The target is a DUF771 domain-containing protein from Sporolactobacillus.

Target sequence: MPDVQVIVDNQFLAQEVDKVIGQRLSDMGVGTYWTMQRLEYETGHKRDWIKDHILSDPALFREPRPIAKIVKGQWLFRAKGMSEHLDKLFDQL

Starting antibody Fv, numbered sequentially along each chain: VH: EVQLQESGAELMKPGASVKISCKATGYISTDAIFEWIKQRPGHSLEWIGEIFALYPTAYYNEKVKGKVTFTADASSNTAYMQLSSLTSEDSAVYYCARSSDGYQYWGQGTTLTVSS VL: DIELTQSPATLSVTPGDSVSLSCRASQSVSDYLHWYQQKSHESPRLLIKYASTLQSGIPSRFSGSGSGTDFTLSINSVETEDFGVYFCQQDNNYPFTFGGGTKLDIK

Predicted complex (target, then binder):
């Protein structure tokens, strides 16, 4: 089962969306940072749920290389670290 | 039903310190994040900061740097805000809140009066 | 800091009137904009979350719209229980901020 799927309801738009999404999918595995919006997309939950149920884990803030931090008023996450953390949470369900 | 109960009103002298508590009861996650908000009479609401109860990390509005310290006791689902070196500018109602898609749960407010 | 500018500062109306309250953000807050009502000597009460979603238990005469920087709270057919002060609040960026409020007064 693929880790990412293109969800397009309109076949006319599918060609243009596939092109853009294909470029963004190739970038996903090399992205250094996720934003909160990306984490909402990946989990299917809004920010406050994420704060309560995911960001409450102190392992995300462990020095010297934290997975989560606030920079200039915004949450940032290490993409690989957070993805691995979400995989662990899923495995424990 | 979630409820936030704050400690009672305080009358303080300038230069003193005060500690306000906020206890959450009802069915809520033990991973509580407490928000603190200040309201001076006739003024708008001012966000003071938040604390993660399980992880002792607090985030403060820069405007309150050096004035406010947050602590929390996750086992009792209680957050604390200490204000130091009180002045008349600290006279306000102080609310705690919990966010659940917006600030859905608010304490009743703690009125702090600082007078000479 | 993201500044939220509410207008008008005061709005005097007769029960039954319909009103719109404005909140403008100094930069985009996406849909992380919430509306609260505060009556005298009470804690604020959440009305609208995420710009347009009505909070459970809030009368349907309240509605919200907008995204990014320009937001509106609408009250269709104001009732006497609606008088008070209305605040918008953003939690997109730290520090979180509130608007200055709009006081809804009886005319």
């Amino acid at each position: 089962m693929p880790d990412v799927q293109v969800i397009v309801d309109n076949q006319f738009l599918a060609q243009e969306v596939d092109k853009v999404i294909g470029q963004r999918l190739s970038d996903m595995g090399v992205g250094t940072y996720w934003t909160m919006q990306r984490l909402e997309y990946e989990t299917g939950h809004k920010r406050d749920w994420i704060k309560d149920h995911i960001l409450s884990d102190p392992a995300l803030f462990r020095e010297p290389r934290p997975i989560a931090k606030i920079v200039k008023g915004q949450w940032l996450f290490r993409a690989k670290g957070m993805s691995e953390h979400l995989d662990k949470l899923f495995d424990q369900l | 039903e979630v409820q936030l109960q704050e400690s009672g009103a305080e009358l303080m002298k300038p230069g003193a310190s005060v500690k306000i508590s906020c206890k959450a009861t009802g069915y809520i996650s033990t991973d509580a994040i407490f928000e603190w908000i200040k309201q001076r009479p006739g003024h708008s609401l001012e966000w003071i900061g938040e604390i993660f109860a399980l992880y002792p990390t607090a985030y403060y509005n820069e405007k309150v740097k050096g004035k406010v310290t947050f602590t929390a006791d996750a086992s009792s689902n209680t957050a604390y805000m200490q204000l130091s070196s009180l002045t008349s500018e600290d006279s306000a109602v102080y609310y705690c809140a919990r966010s659940s898609d917006g600030y859905q749960y608010w304490g009743q407010g703690t009125t702090l009066t600082v007078s000479s | 800091d993201i500044e939220l500018t509410q207008s008008p500062a005061t709005l005097s109306v007769t029960p039954g009137d319909s009103v719109s309250l404005s909140c403008r953000a100094s930069q985009s807050v996406s849909d992380y904009l919430h509306w609260y009502q505060q009556k005298s000597h009470e804690s604020p009460r959440l009305l609208i979350k995420y710009a347009s979603t009505l909070q459970s238990g809030i009368p349907s005469r309240f509605s919200g719209s907008g995204s990014g920087t320009d937001f509106t709270l609408s009250i269709n057919s104001v009732e006497t229980e609606d008088f008070g002060v209305y605040f918008c609040q953003q939690d997109n960026n730290y520090p979180f901020t509130f608007g200055g409020g709009t006081k809804l007064d009886i005319k």

The structures described here, and every outcome drawn from them, are computed rather than measured.

## Mutant 1: VH Leu54

The starting antibody is the first template. VH p.Leu54Val shortens a CDR-H2 residue that only grazes target Ser56. The mutant is expected to be a stronger binder and becomes the template. Valine makes no lasting target contact, so the contacts do not explain the gain, although a compact, beta-branched residue may suit the loop's shape.

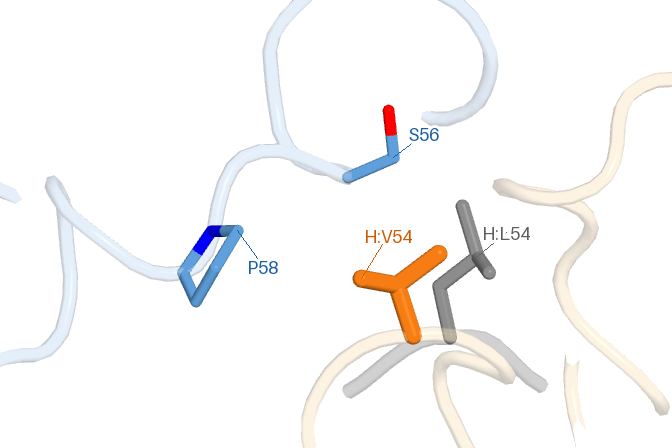
VH p.Leu54Val near target Ser56 and Pro58, with the old side chain gray, the new one orange and target residues blue. Throughout, dashed lines are the polar contacts of just the one model drawn; only those that persist from model to model count as bonds in the text.

## Mutant 2: VH Ser99

In CDR-H3, VH p.Ser99Trp replaces a serine that hydrogen-bonds to target Asp48. The mutation is predicted to weaken binding greatly, and the template stands. The complex can no longer be modelled reliably, perhaps because an indole ring cannot fit where serine lay against the target helix.

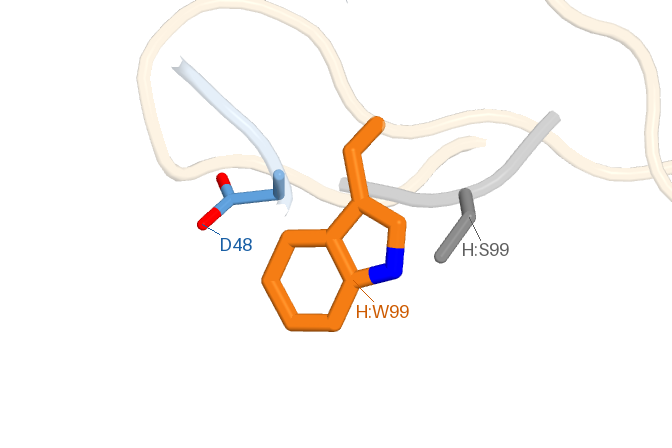
VH p.Ser99Trp with target Asp48.

## Mutant 3: VH Ser100

The next CDR-H3 residue, changed by VH p.Ser100His, makes only glancing contact with target Asp48. The result is a predicted loss, and serine stays. Histidine brushes target Asp52 instead, and VH Asp101 moves its backbone hydrogen bond from Asp48 to Asp52. VH Ser99 also lets go of Asp48, while VH Glu35 gains a salt bridge to target Lys51. The larger residue seems to shift the loop into a less favorable position along the helix.

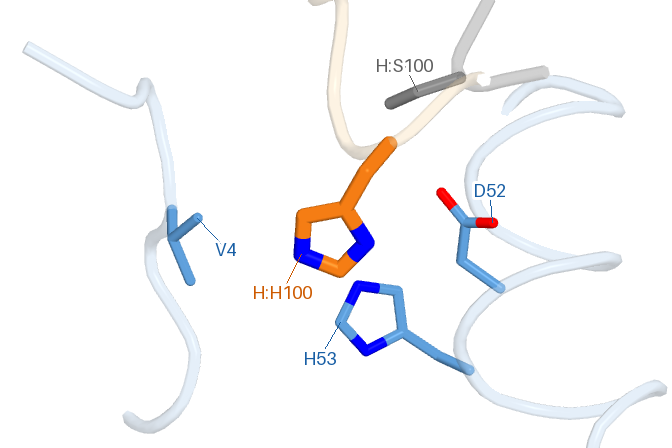
VH p.Ser100His with target Val4, Asp52 and His53, the old binder overlaid on the new pose.

## Mutant 4: VH Ser99 and VL Tyr32

This mutant combines VH p.Ser99Asn with VL p.Tyr32Ser. The serine hydrogen-bonds to target Asp48, and the CDR-L1 tyrosine hydrogen-bonds to target Glu40 while resting against Arg47. The pair is predicted to bind much worse and is discarded. No dependable binding arrangement emerges. Asparagine may crowd CDR-H3, or serine may leave Arg47 unsupported, but the two effects cannot be separated.

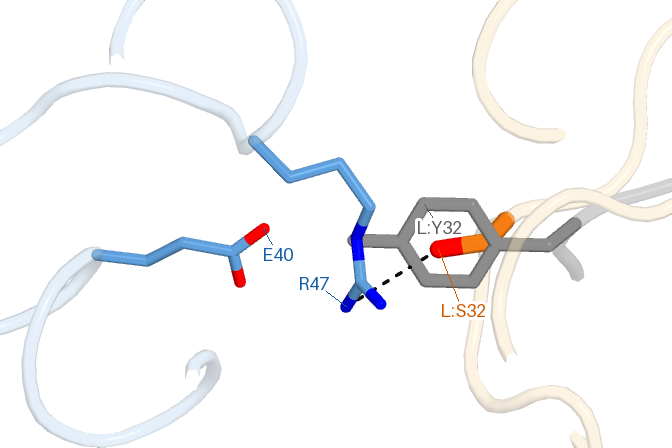
VL p.Tyr32Ser with target Glu40 and Arg47.

## Mutant 5: VL Asp91

VL p.Asp91Trp alters a CDR-L3 residue that meets target Arg47 through packing, a salt bridge and a backbone hydrogen bond, while lying near the like charge of target Asp48. A large predicted loss follows, so the template is unchanged. The antibody's placement becomes uncertain. Tryptophan removes a possible repulsion, but its bulk and the loss of the arginine's charge partner probably matter more.

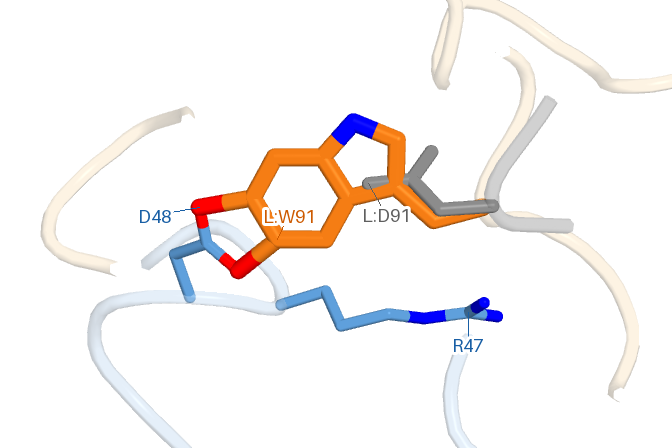
VL p.Asp91Trp with target Arg47 and Asp48.

## Mutant 6: VH Phe52

In the template, the CDR-H2 phenylalanine replaced by VH p.Phe52Leu lies against target Leu55 and Ser56. The mutation is predicted to diminish binding and is not kept. The model offers no trustworthy complex to inspect. Since leucine is also hydrophobic, the site may need the reach and flat face of a ring.

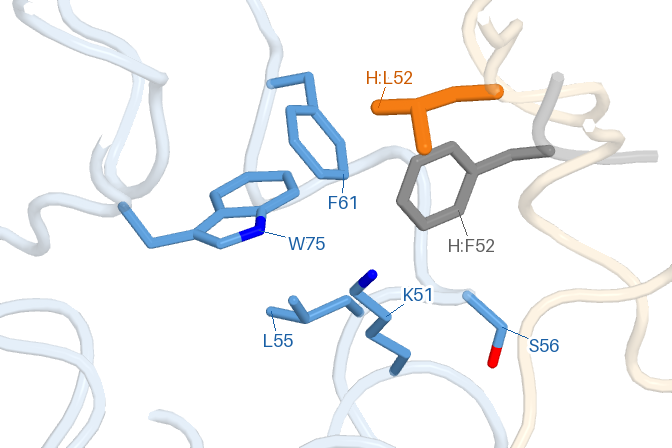
VH p.Phe52Leu with target Lys51, Leu55, Ser56, Phe61 and Trp75.

## Mutant 7: VH Asp101

VH p.Asp101Asn neutralizes a CDR-H3 residue that forms a backbone hydrogen bond with target Asp48 and holds its own negative charge close by. This mutant is expected to be a far weaker binder, and aspartate is retained. It has no well-defined position on the target. The earlier contacts do not explain this, since asparagine should preserve the backbone bond and relieve repulsion. The carboxylate might help organize the loop itself.

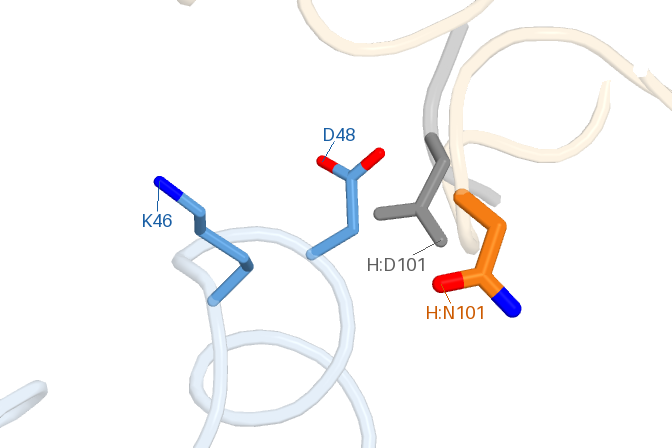
VH p.Asp101Asn with target Lys46 and Asp48.

## Mutant 8: VH Tyr55

VH p.Tyr55Val removes a CDR-H2 ring that leans on target Pro58 and Phe61. The change is predicted to strengthen binding, and this mutant becomes the template. Valine keeps the Phe61 contact and trades Pro58 for Ser56, while VH Ile33 now reaches target Asp52. A smaller hydrophobic side chain may let the heavy chain settle more snugly.

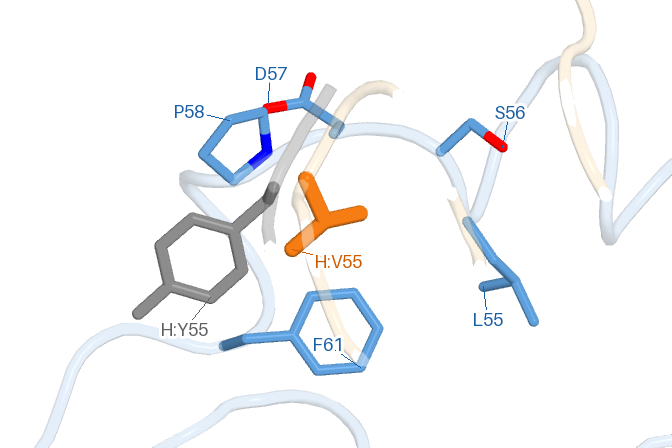
VH p.Tyr55Val with target Leu55, Ser56, Asp57, Pro58 and Phe61.

## Mutant 9: VH Glu50 and Val54

VH p.Glu50Gln and VH p.Val54His both fall in CDR-H2. The glutamate forms a salt bridge with target Lys51, whereas the valine only skims target Ser56 and Pro58. Together they are predicted to diminish binding sharply, and neither is adopted. The complex cannot be placed with confidence. Removing the lysine's charge partner is a plausible cause, but extra bulk at position 54 could also contribute.

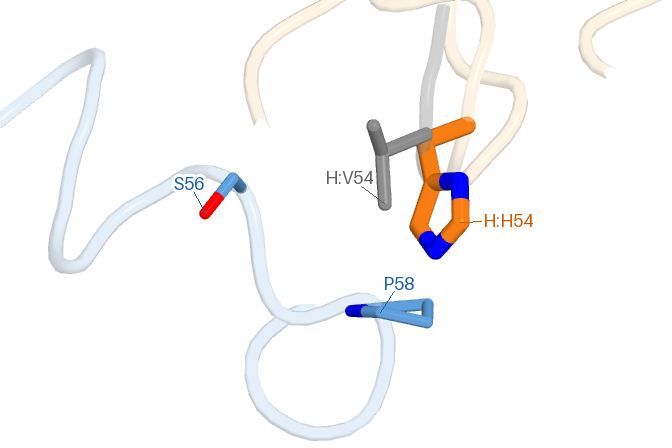
VH p.Val54His with target Ser56 and Pro58.

## Mutant 10: VH Ile33

VH p.Ile33Phe enlarges a CDR-H1 residue that sits against target Lys51 and Asp52. The mutant is predicted to bind worse, so isoleucine remains. The new ring touches target Lys51 and Trp75, but VH Phe52 loses both and meets Phe61 instead, and VH Val55 leaves Ser56. Despite added contacts from VH Tyr59 and VL Tyr32, the ring appears to displace a neighbor that filled the space better.

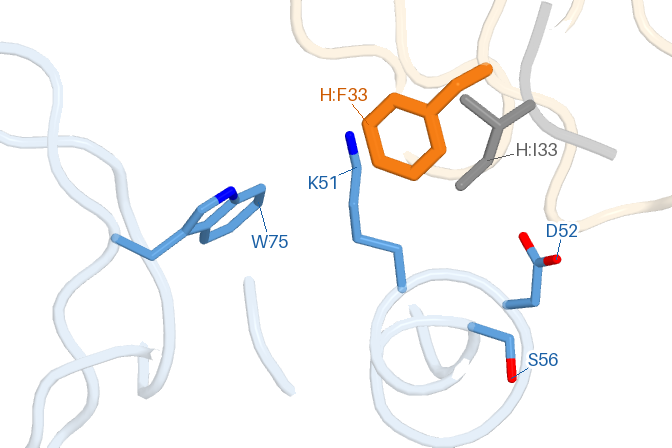
VH p.Ile33Phe with target Lys51, Asp52, Ser56 and Trp75.

## Mutant 11: VH Ser29 and Ser99

VH p.Ser29Thr changes a CDR-H1 residue with no persistent target contact, and VH p.Ser99Tyr replaces the serine hydrogen-bonded to target Asp48. The outcome is a large predicted loss, and the template is kept.

Thr29 also stays clear of the target, while Tyr99 presses against Asp48. Salt bridges appear from VH Glu35 to target Lys51 and from VL Lys49 to Asp48, but VH Ile33, Phe52 and Val55 each lose a packing contact. Crowding at position 99 is the likelier cause, consistent with the tryptophan and asparagine mutants, although only tryptophan is tested alone.

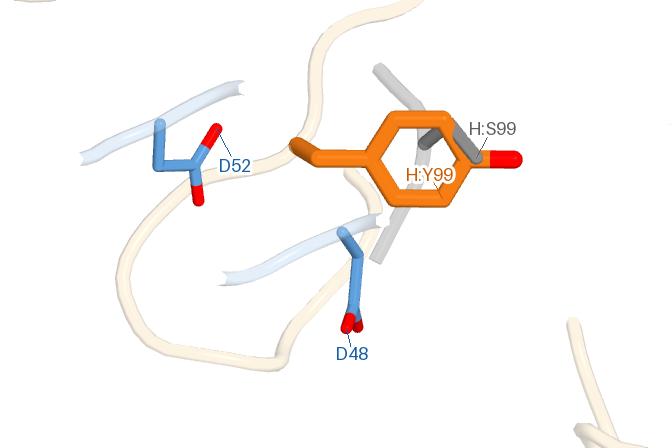
VH p.Ser99Tyr with target Asp48 and Asp52.

## Mutant 12: VL Tyr94

The CDR-L3 tyrosine changed by VL p.Tyr94Val packs against target Ile70, Gly73 and Trp75. It also hydrogen-bonds to Lys51 and pairs its backbone with that of Gly73. Binding is predicted to weaken severely, and tyrosine stays. No convincing complex is found. Valine has no hydroxyl and is probably too short to cover the hydrophobic face of the target's strands.

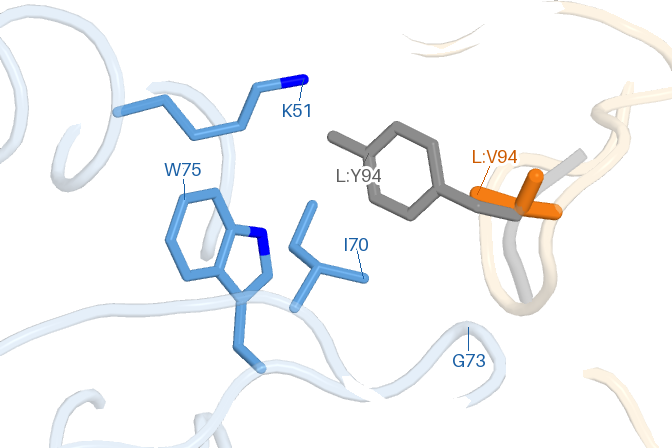
VL p.Tyr94Val with target Lys51, Ile70, Gly73 and Trp75.

## Mutant 13: VH Asp31 and VL Tyr32

VH p.Asp31Tyr replaces a CDR-H1 aspartate lying against target Asp52. VL p.Tyr32Asp replaces the tyrosine that hydrogen-bonds to target Glu40 and contacts Arg47. The combination is predicted to boost binding, and both mutations enter the template.

VH Tyr31 covers target Asp52 and Ser56. VL Asp32 still packs against Arg47 and adds a salt bridge to it, though it now sits near the like charge of Glu40. VL Tyr50 and Asn92 gain hydrogen bonds to the Asp48 backbone and Gln74, respectively, and VL Asn93 contacts Gly73. Meanwhile, VH Ser99 and Asp101 lose their hydrogen bonds to Asp48, and VH Ile33 leaves Asp52. Moving an acid away from Asp52 and placing one beside Arg47 plausibly improves charge matching, but neither mutation can be credited alone.

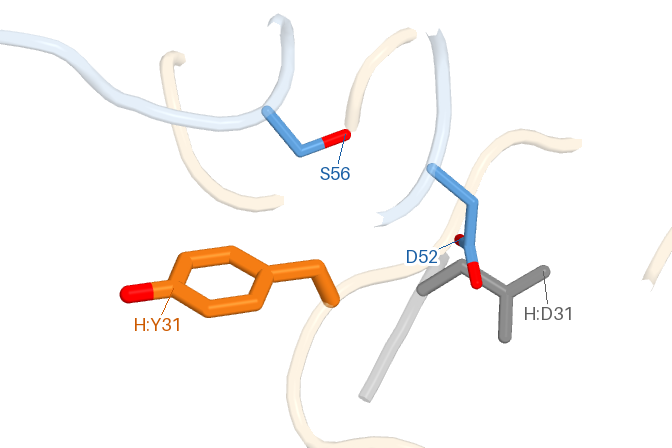
VH p.Asp31Tyr with target Asp52 and Ser56.

## Mutant 14: VH Val54 and Val55

VH p.Val54Leu and VH p.Val55Phe enlarge adjacent CDR-H2 residues. Val54 lightly brushes target Ser56 and Pro58, and Val55 contacts Ser56 and Phe61. The mutant is expected to be a much weaker binder, so both valines remain.

Leu54 grazes Ser56, and Phe55 spreads across target Ser56, Asp57, Pro58 and Phe61. VH Asp101 returns to Asp48, but VH Phe52 loses Lys51 and VL Asn92 loses a hydrogen bond to Gln74. As mutants 1 and 8 also suggest, bulk here may disturb the overall fit even when it adds local contacts.

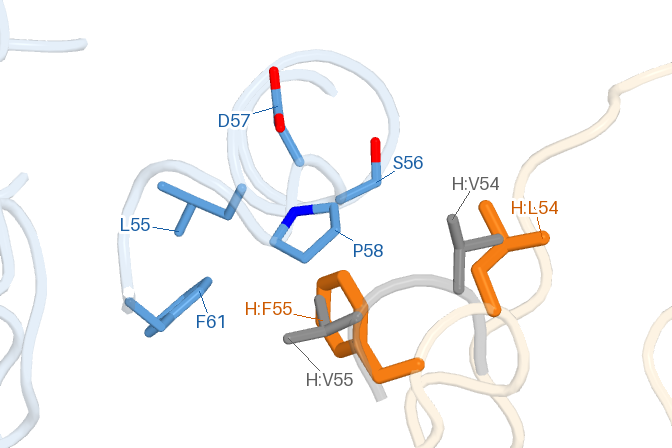
VH p.Val55Phe and p.Val54Leu with target Leu55, Ser56, Asp57, Pro58 and Phe61.

## Mutant 15: VH Phe52

VH p.Phe52Asn substitutes a small polar side chain for the ring, which now packs against target Lys51, Leu55 and Trp75. The predicted loss is large, and phenylalanine is retained. Asparagine only skims Leu55 and Ser56. VH Tyr59 loses Trp75 and VL Tyr50 loses its bond to Asp48, while VH Val55 gains Asp57 and Pro58 and VH Ser99 bonds to Asp48 again. Together with the leucine mutant, this suggests that the patch needs a large aromatic side chain.

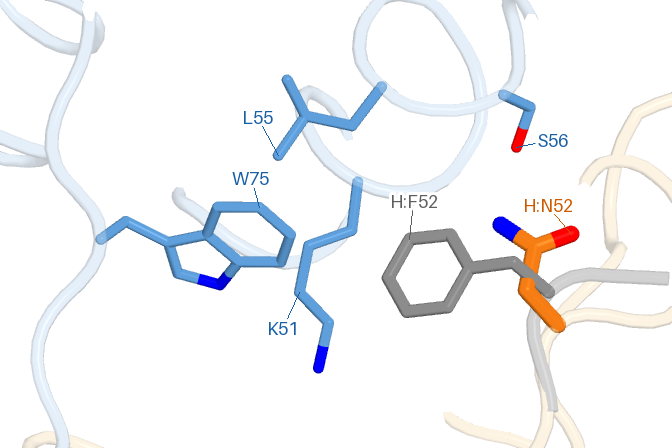
VH p.Phe52Asn with target Lys51, Leu55, Ser56 and Trp75.

## What the predictions favor

Mutant 13 is the best design, carrying VH p.Asp31Tyr, p.Leu54Val and p.Tyr55Val together with VL p.Tyr32Asp. It is predicted to bind far better than the starting antibody, although its modelled interface is only moderately certain.

Final sequence: VH: EVQLQESGAELMKPGASVKISCKATGYISTYAIFEWIKQRPGHSLEWIGEIFAVVPTAYYNEKVKGKVTFTADASSNTAYMQLSSLTSEDSAVYYCARSSDGYQYWGQGTTLTVSS VL: DIELTQSPATLSVTPGDSVSLSCRASQSVSDDLHWYQQKSHESPRLLIKYASTLQSGIPSRFSGSGSGTDFTLSINSVETEDFGVYFCQQDNNYPFTFGGGTKLDIK

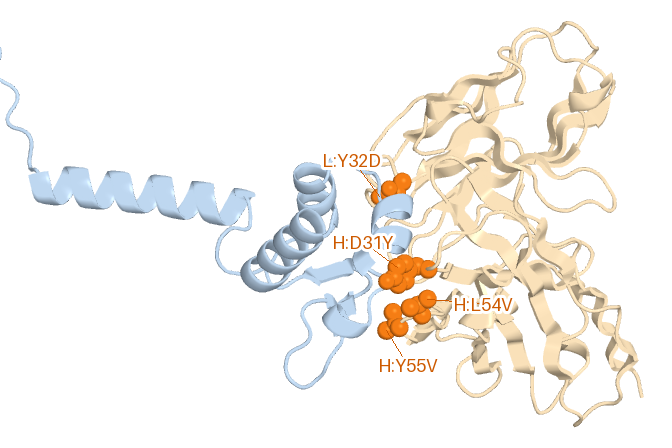
The final complex, with the target pale blue, the binder pale orange and side chains that differ from the start as orange spheres.

The predictions favor aromatic residues over the target's hydrophobic surface: VH Phe52 against Leu55 and Trp75, and VL Tyr94 against Ile70, Gly73 and Trp75. VH Tyr59 adds to this cover, and VL Asn92 and Asn93 hydrogen-bond to target Gln74, though these three are never varied.

Acidic partners appear to suit the target's basic residues, with VL Asp31 at Lys46, VL Asp32 and Asp91 near Arg47, and VH Glu50 at Lys51. The support for VL Asp32, like that for VH Tyr31 over target Asp52, comes only from their joint mutant.

Elsewhere the predictions favor compact side chains: valine at VH 54 and 55, isoleucine at VH 33, and serine at VH 99 and 100. Serine's size seems to matter more than its hydrogen bond, which the best design lacks. The changes to avoid are added bulk at these positions, loss of the rings at VH 52 and VL 94, and removal of VL Asp91 or VH Asp101 merely because they approach target Asp48.